# Nanobody mutations against a mycobacterial DUF732 protein

Target, a DUF732 domain-containing protein from Mycobacterium: MTAAVLAALILAPVARADQNDVAYLQELNALGLTPATLNLTSPAAEIGLAQRICLDLGPAGGGASPNELVTNMNRSFPNLDRNHLQLLVSEAVDHYCPNVLPRPLPWADPCYGGPASVDQQGEYQCRSSQ

Starting nanobody, numbered sequentially rather than by an antibody scheme: QVQLQESGGGLVQAGGSLRLSCAASGNSKRIILMGWYRQAPGKEREFVASITNEGSILYADSVKGRFTISRDNAKNTVYLQMNSLKPEDTAVYYCAVYFRGRGRGRSYKLYWGQGTQVTVSS

Predicted complex (target, then binder):
Amino acid sequence: MTAAVLAALILAPVARADQNDVAYLQELNALGLTPATLNLTSPAAEIGLAQRICLDLGPAGGGASPNELVTNMNRSFPNLDRNHLQLLVSEAVDHYCPNVLPRPLPWADPCYGGPASVDQQGEYQCRSSQ
Amino acid sequence: QVQLQESGGGLVQAGGSLRLSCAASGNSKRIILMGWYRQAPGKEREFVASITNEGSILYADSVKGRFTISRDNAKNTVYLQMNSLKPEDTAVYYCAVYFRGRGRGRSYKLYWGQGTQVTVSS
């Protein structure tokens, strides 16, 4: 993580950023996505990966499609299949850039890409997707 | 809302076998992953094995070759066949299920079972 990025996170909600890091790492561990299974050196590298995923999906990264991102990640993580890479991307987005896309990631979309509205509780209400 | 029913724990001698089961209530199409975790006294809960709705499997290094995870999609049930058990496998084993979330900001919701005790005596 670059010093500029760390400084921005520290100045904004520092306590919340630390809590997101812990929650993210706990969720990855629960999925079996540890530094060892990802061939990464540390939990800090797992956090850096999440930040990279968010950059790649956002406008600064050219807005790669989620499916293209997973395909490219498969080259870096040959020991993980697409399904586990999709879960990794989901955890990264959920914890670090939950609004990077106008809809949930394709594999996590509760309405499977179909017509949907969001109610006042923030839940998706699917139409004709039954 | 989601309920998990674990079974199959117990006391077994080293070298023995046990088979754990966990049935999840809820819409099977929303289940993304089912898994097993364990927590020994005084230690943090650790990952044991997981299987996705597409059949993709991961194991912790400490159980590879001895434990086998499998899933019955029709019953929303995950199994853990534990062979060649060692005293260090003694722990409370928890089932967990990831369901596709319904709201903004969370792709999945994780639900835990109540745990089942596995004790391996030497």

Every structure and effect here is a computed prediction, with no binding measurements behind it.

## CDR3 at the target's strand

The first mutant was R102Y, in CDR3. The binder's R102 made a salt bridge with target E123 and paired backbone to backbone with target Y124. The mutant was a poorer predicted binder than the starting design, which stayed as the reference. It had no reliable pose, so losing the salt bridge is only a possible cause.

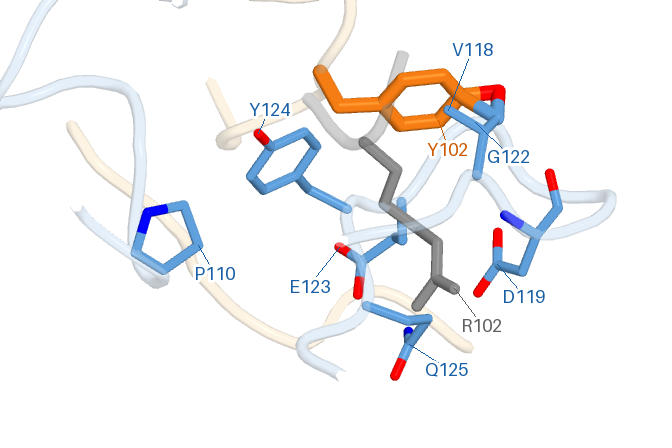
R102Y near target E123 and Y124, with the old side chain gray, the new one orange and target residues blue. The close-ups each come from a single predicted structure, whose polar contacts are dashed; the text goes by what most predictions agree on, which may be fewer bonds.

R102W put a larger ring in place of the same arginine. This too gave a poorer predicted binder, with no dependable placement. In this background, neither aromatic seemed to make up for what arginine supplied.

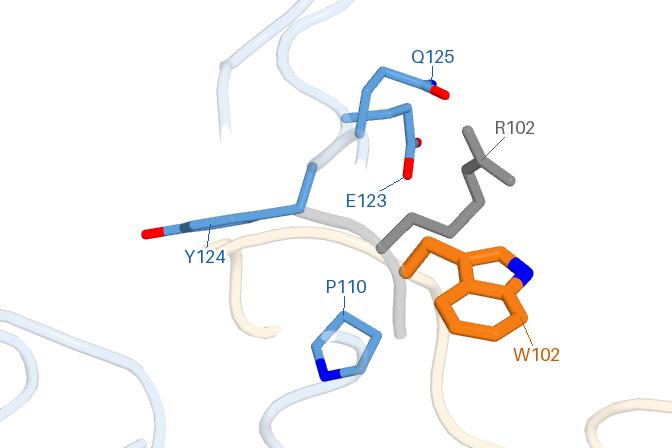
R102W with target P110, E123, Y124 and Q125.

## CDR2 around target D81 and N83

T52S removed a methyl group from a threonine that hydrogen-bonded to target N83 and rested against it. The result was a far poorer predicted binder, and its pose was uncertain. Serine keeps the hydroxyl, so the methyl probably mattered, either for packing or for orienting that hydroxyl.

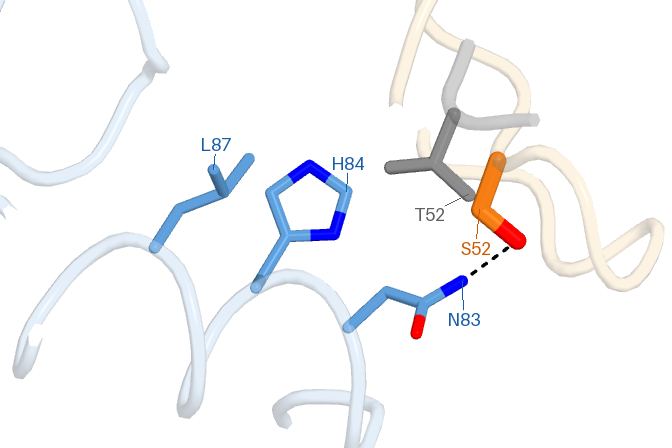
T52S with target N83, H84 and L87.

S56R replaced a serine that hydrogen-bonded to target D81. It was also a much poorer predicted binder, and no trustworthy complex emerged. Arginine can pair with aspartate, but it may have been too long for a gap that serine already bridged.

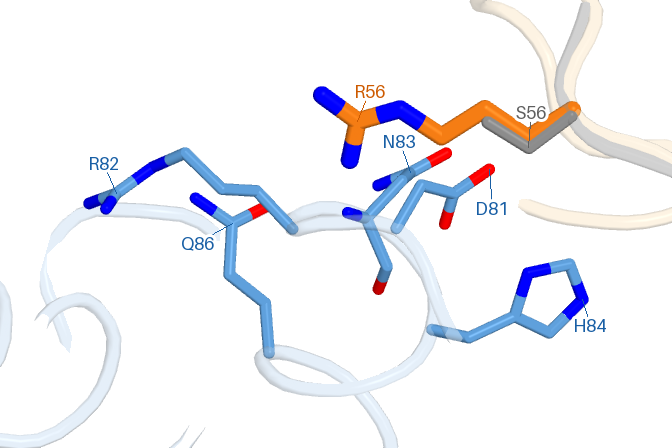
R56 of the S56R mutant, laid onto the reference pose near target D81, R82 and N83.

## CDR3 along the helices and neighboring loops

Next came R100W. The binder's R100 hydrogen-bonded to the backbone of target W107 and to target Y112, which it also lay against. This mutant was a better predicted binder and became the reference. The tryptophan packed against target Q86, L87, W107 and A108, and the pose shifted. Binder T52 moved its hydrogen bond from target N83 to D81, binder S56 lost its bond to D81, and binder I32 gained contact with N83. The broad ring probably suited this largely nonpolar patch between helix and loop better than a charged chain did.

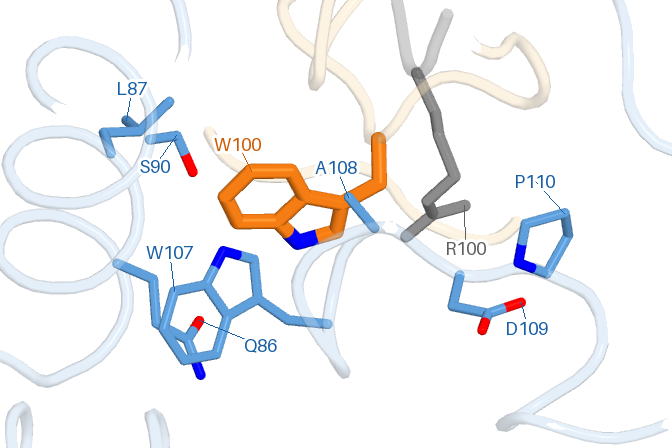
R100W among target Q86, L87, W107 and A108.

Y98K changed a tyrosine that sat against target L31. It came out a far poorer predicted binder. The lysine formed salt bridges with target E27 and E91, while the pose shifted and CDR2 returned to its earlier hydrogen bonds. Exposed salt bridges often gain little over contact with water, and these apparently could not repay the lost aromatic packing.

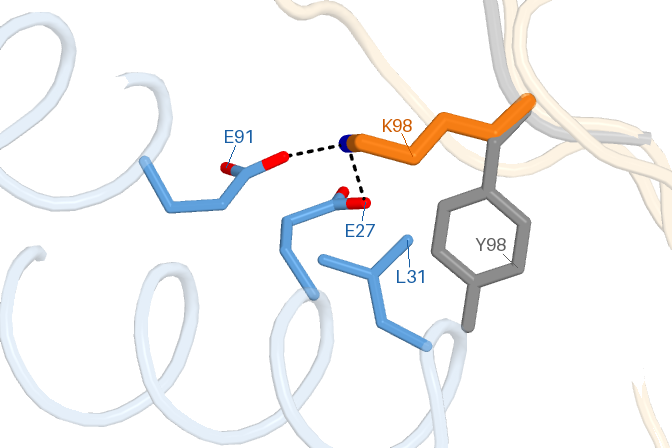
Y98K with target E27, L31 and E91, the old binder laid onto the new pose.

R106N replaced an arginine that formed a salt bridge with target E27. A much poorer predicted binder resulted. The asparagine lay against target S90, P104 and L105 and hydrogen-bonded to D94 and the backbone of L105. Despite those contacts, this acidic face of the target seems to prefer a long, positive side chain.

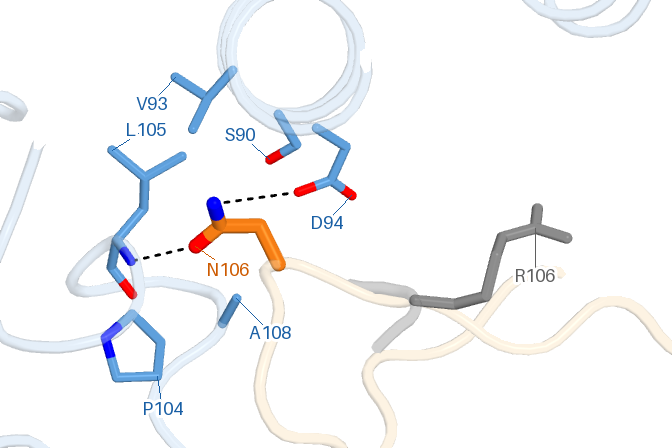
R106N with target S90, D94, P104 and L105, the old binder laid onto the new pose.

## The CDR3 tip at target G122

In R104L, the outgoing arginine touched target V118 and made a backbone hydrogen bond with target G122. The mutant was a far poorer predicted binder and could not be placed with confidence. Leucine could in principle provide either contact, so the contacts do not explain the drop.

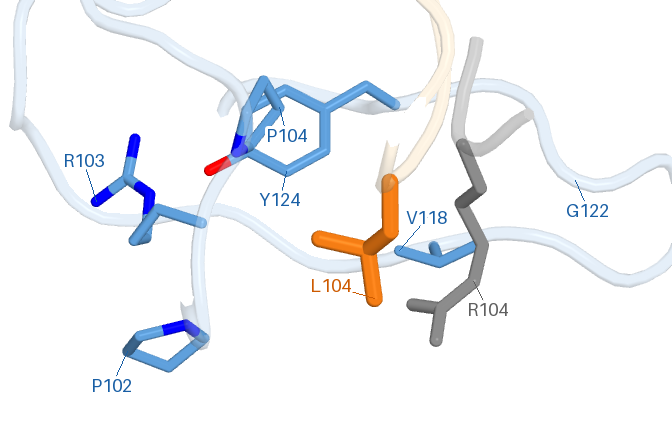
R104L with target P104, V118, G122 and Y124.

G103V added a side chain where glycine had only brushed target G122, E123 and Y124. That made a better predicted binder, and it was carried forward with R100W. The valine only grazed target E123, and binder R104 lost its backbone bond to G122. The contacts offer no clear reason, though valine may have made the loop less floppy.

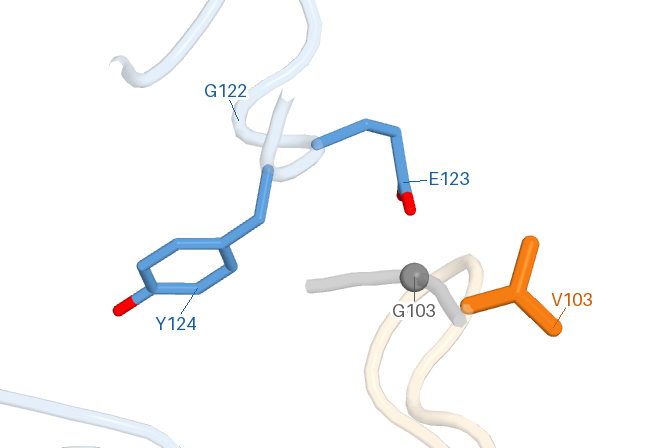
G103V beside target G122, E123 and Y124.

## CDR1, CDR2 and CDR3 across the interface

The next mutant combined L58I with R102Y. In CDR2, L58 contacted target G32, T37 and H84. The binder's R102 by now lay against target P104 and Y124, with a backbone bond to A108 and no salt bridge. The pair gave a better predicted binder and became the reference.

Binder I58 kept its contacts with target G32 and H84. Binder Y102 packed against target P104 and Y124 and paired with the backbone of Y124, while binder R104 bonded to the backbones of target Q121 and G122. Neither mutation can take the credit alone. Still, R102Y had hurt in the starting design, and it may have cost less here because there was no longer a salt bridge to lose.

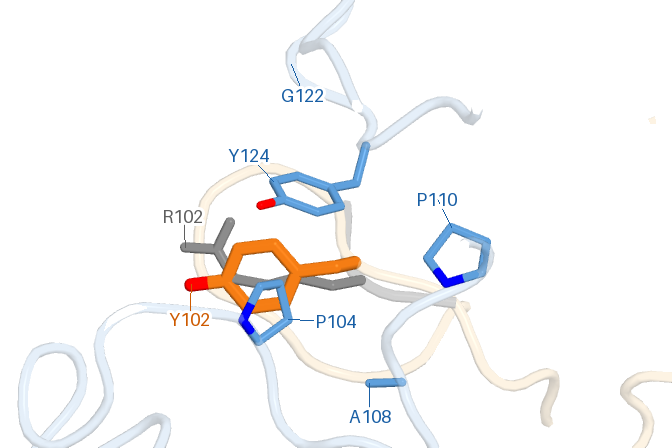
R102Y from the double mutant, with target P104, A108, G122 and Y124.

I32R and K109R were also tried together. In CDR1, I32 packed against target N83 and L87, while in CDR3, K109 lay along target E123 and formed a salt bridge with it. This combination was a far poorer predicted binder. Binder R32 hydrogen-bonded to N83 but lost the packing, and R109 found no lasting partner. The CDR3 backbone bonds to target Y124 and G122 also disappeared. Either mutation, or both, could have been responsible.

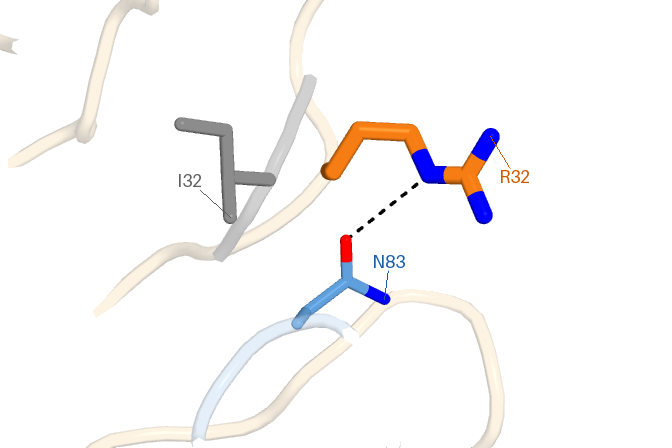
I32R from the double mutant beside target N83, the old binder laid onto the new pose.

Y102L replaced the tyrosine that rested on target P104 and Y124 and paired with the Y124 backbone. The leucine version was a poorer predicted binder. It touched target P104 and P110, and its backbone bonded to A108 instead. Binder R104 lost its bond to target G122, and binder K109 its salt bridge to E123. In this background, the tyrosine ring probably helped hold CDR3 against the target's strand.

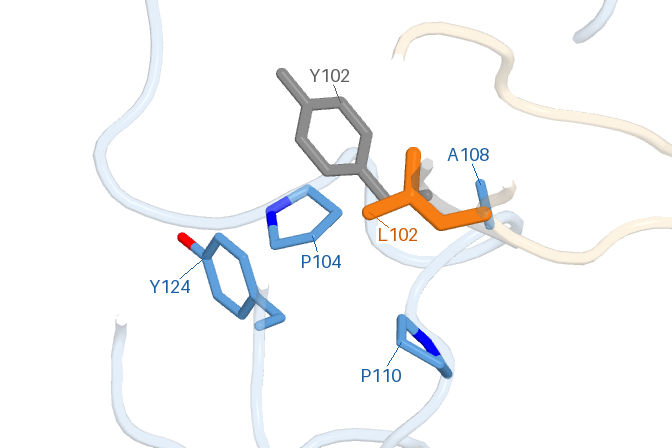
Y102L with target P104, A108, P110 and Y124.

## The helical face and its CDR2 edge

Y108E changed a CDR3 tyrosine that packed against target L87 and E91 and hydrogen-bonded to E91. It proved a much poorer predicted binder. The glutamate still reached L87, but its charge sat close to target E91 and D94. Repulsion likely compounded the loss of the ring and its hydrogen bond.

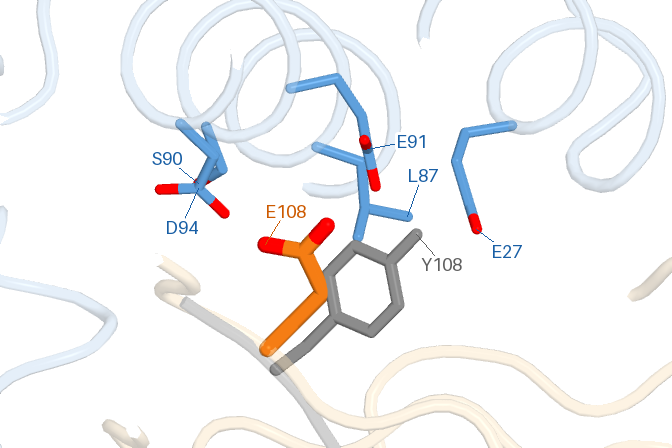
Y108E with target L87, E91 and D94.

E54G removed a CDR2 glutamate that sat near the like charge of target D81. The mutant was about as good a predicted binder as the reference, and was not kept. Glycine made only glancing contact with target D81 and N83. The repulsion may have been mild, or its relief may have been offset by a looser loop.

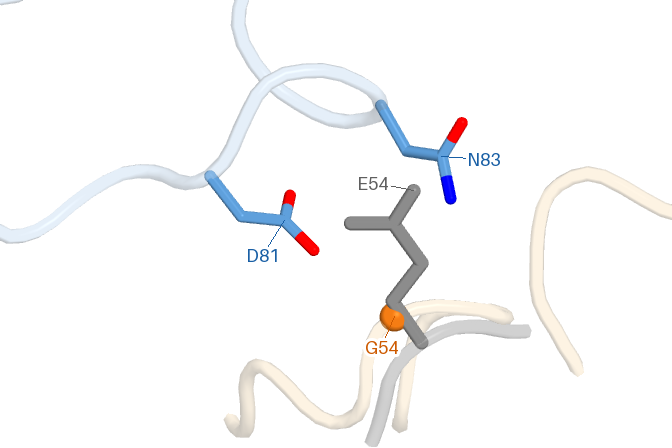
E54G near target D81 and N83.

L33E altered a CDR1 leucine that only lightly touched target L31, H84 and L87. This was a poorer predicted binder. The glutamate hydrogen-bonded to H84, but CDR3 lost its bonds to the backbones of target Q121, G122 and Y124. Placing a charge between the target's leucines plausibly cost more than the new bond returned.

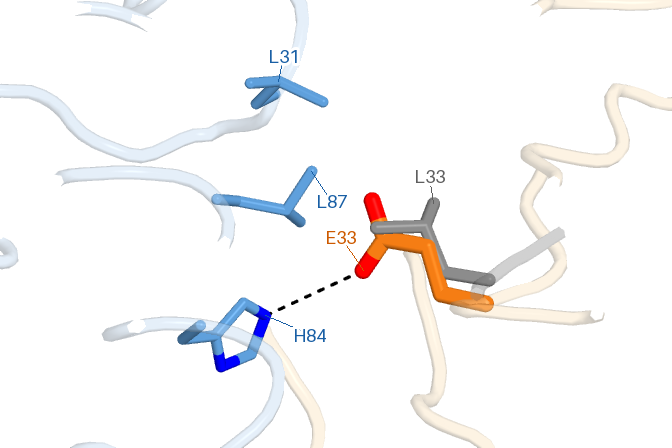
L33E among target L31, H84 and L87.

I58Q put a polar side chain where isoleucine contacted target G32 and H84. It was neither a clearly better nor a clearly poorer predicted binder, and the reference stayed. The glutamine skimmed target G32, T37, L80 and H84, binder F47 lost contact with target L31, and the backbone of binder E54 gained a bond to target N83. This position appears to tolerate looser packing.

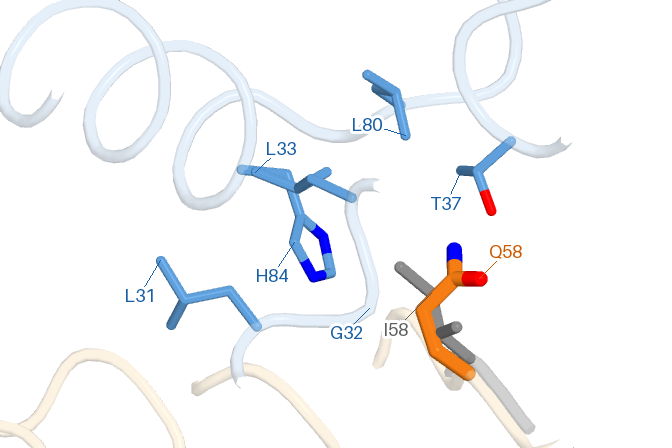
I58Q with target G32, T37, L80 and H84.

## The whole interface

The best design carried L58I, R100W, R102Y and G103V. It was a far better predicted binder than the starting nanobody, and its interface was modelled with confidence.

Its sequence: QVQLQESGGGLVQAGGSLRLSCAASGNSKRIILMGWYRQAPGKEREFVASITNEGSIIYADSVKGRFTISRDNAKNTVYLQMNSLKPEDTAVYYCAVYFWGYVRGRSYKLYWGQGTQVTVSS

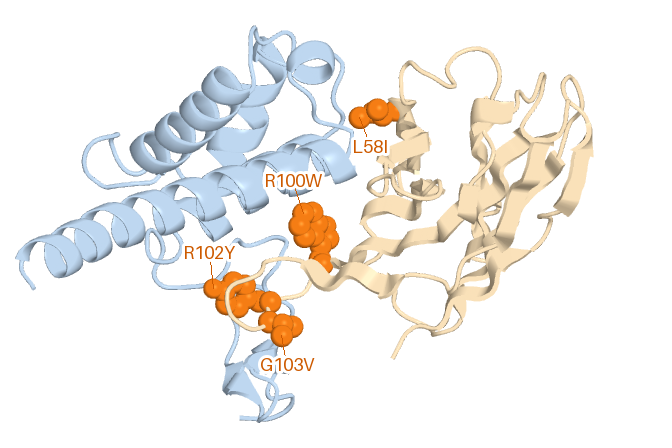
The final complex, with the target pale blue, the binder pale orange and side chains that differ from the start as orange spheres.

The predictions favor aromatic cover over the target's nonpolar patches: binder W100 against target Q86, L87, W107 and A108, binder Y98 against target L31, and binder Y108 against target L87 and E91. Beside these, they favor a positive side chain, binder R106, facing the acidic group of target E27, E91 and D94.

At the target's G122 to Y124 strand, they favor backbone pairing by CDR3, with valine at binder position 103, arginine at 104 and, once the surrounding mutations are present, tyrosine at 102. Near target D81 and N83, they favor compact polar residues, threonine at binder position 52 and serine at 56. Binder positions 54 and 58 look more forgiving.

The changes to avoid, by these predictions, are an acid at binder position 108 or 33, a long side chain at 56, and trading the packing of Y98 for salt bridges. New polar contacts alone were a poor guide, since Y98K, R106N and L33E all made them and all gave poorer predicted binders.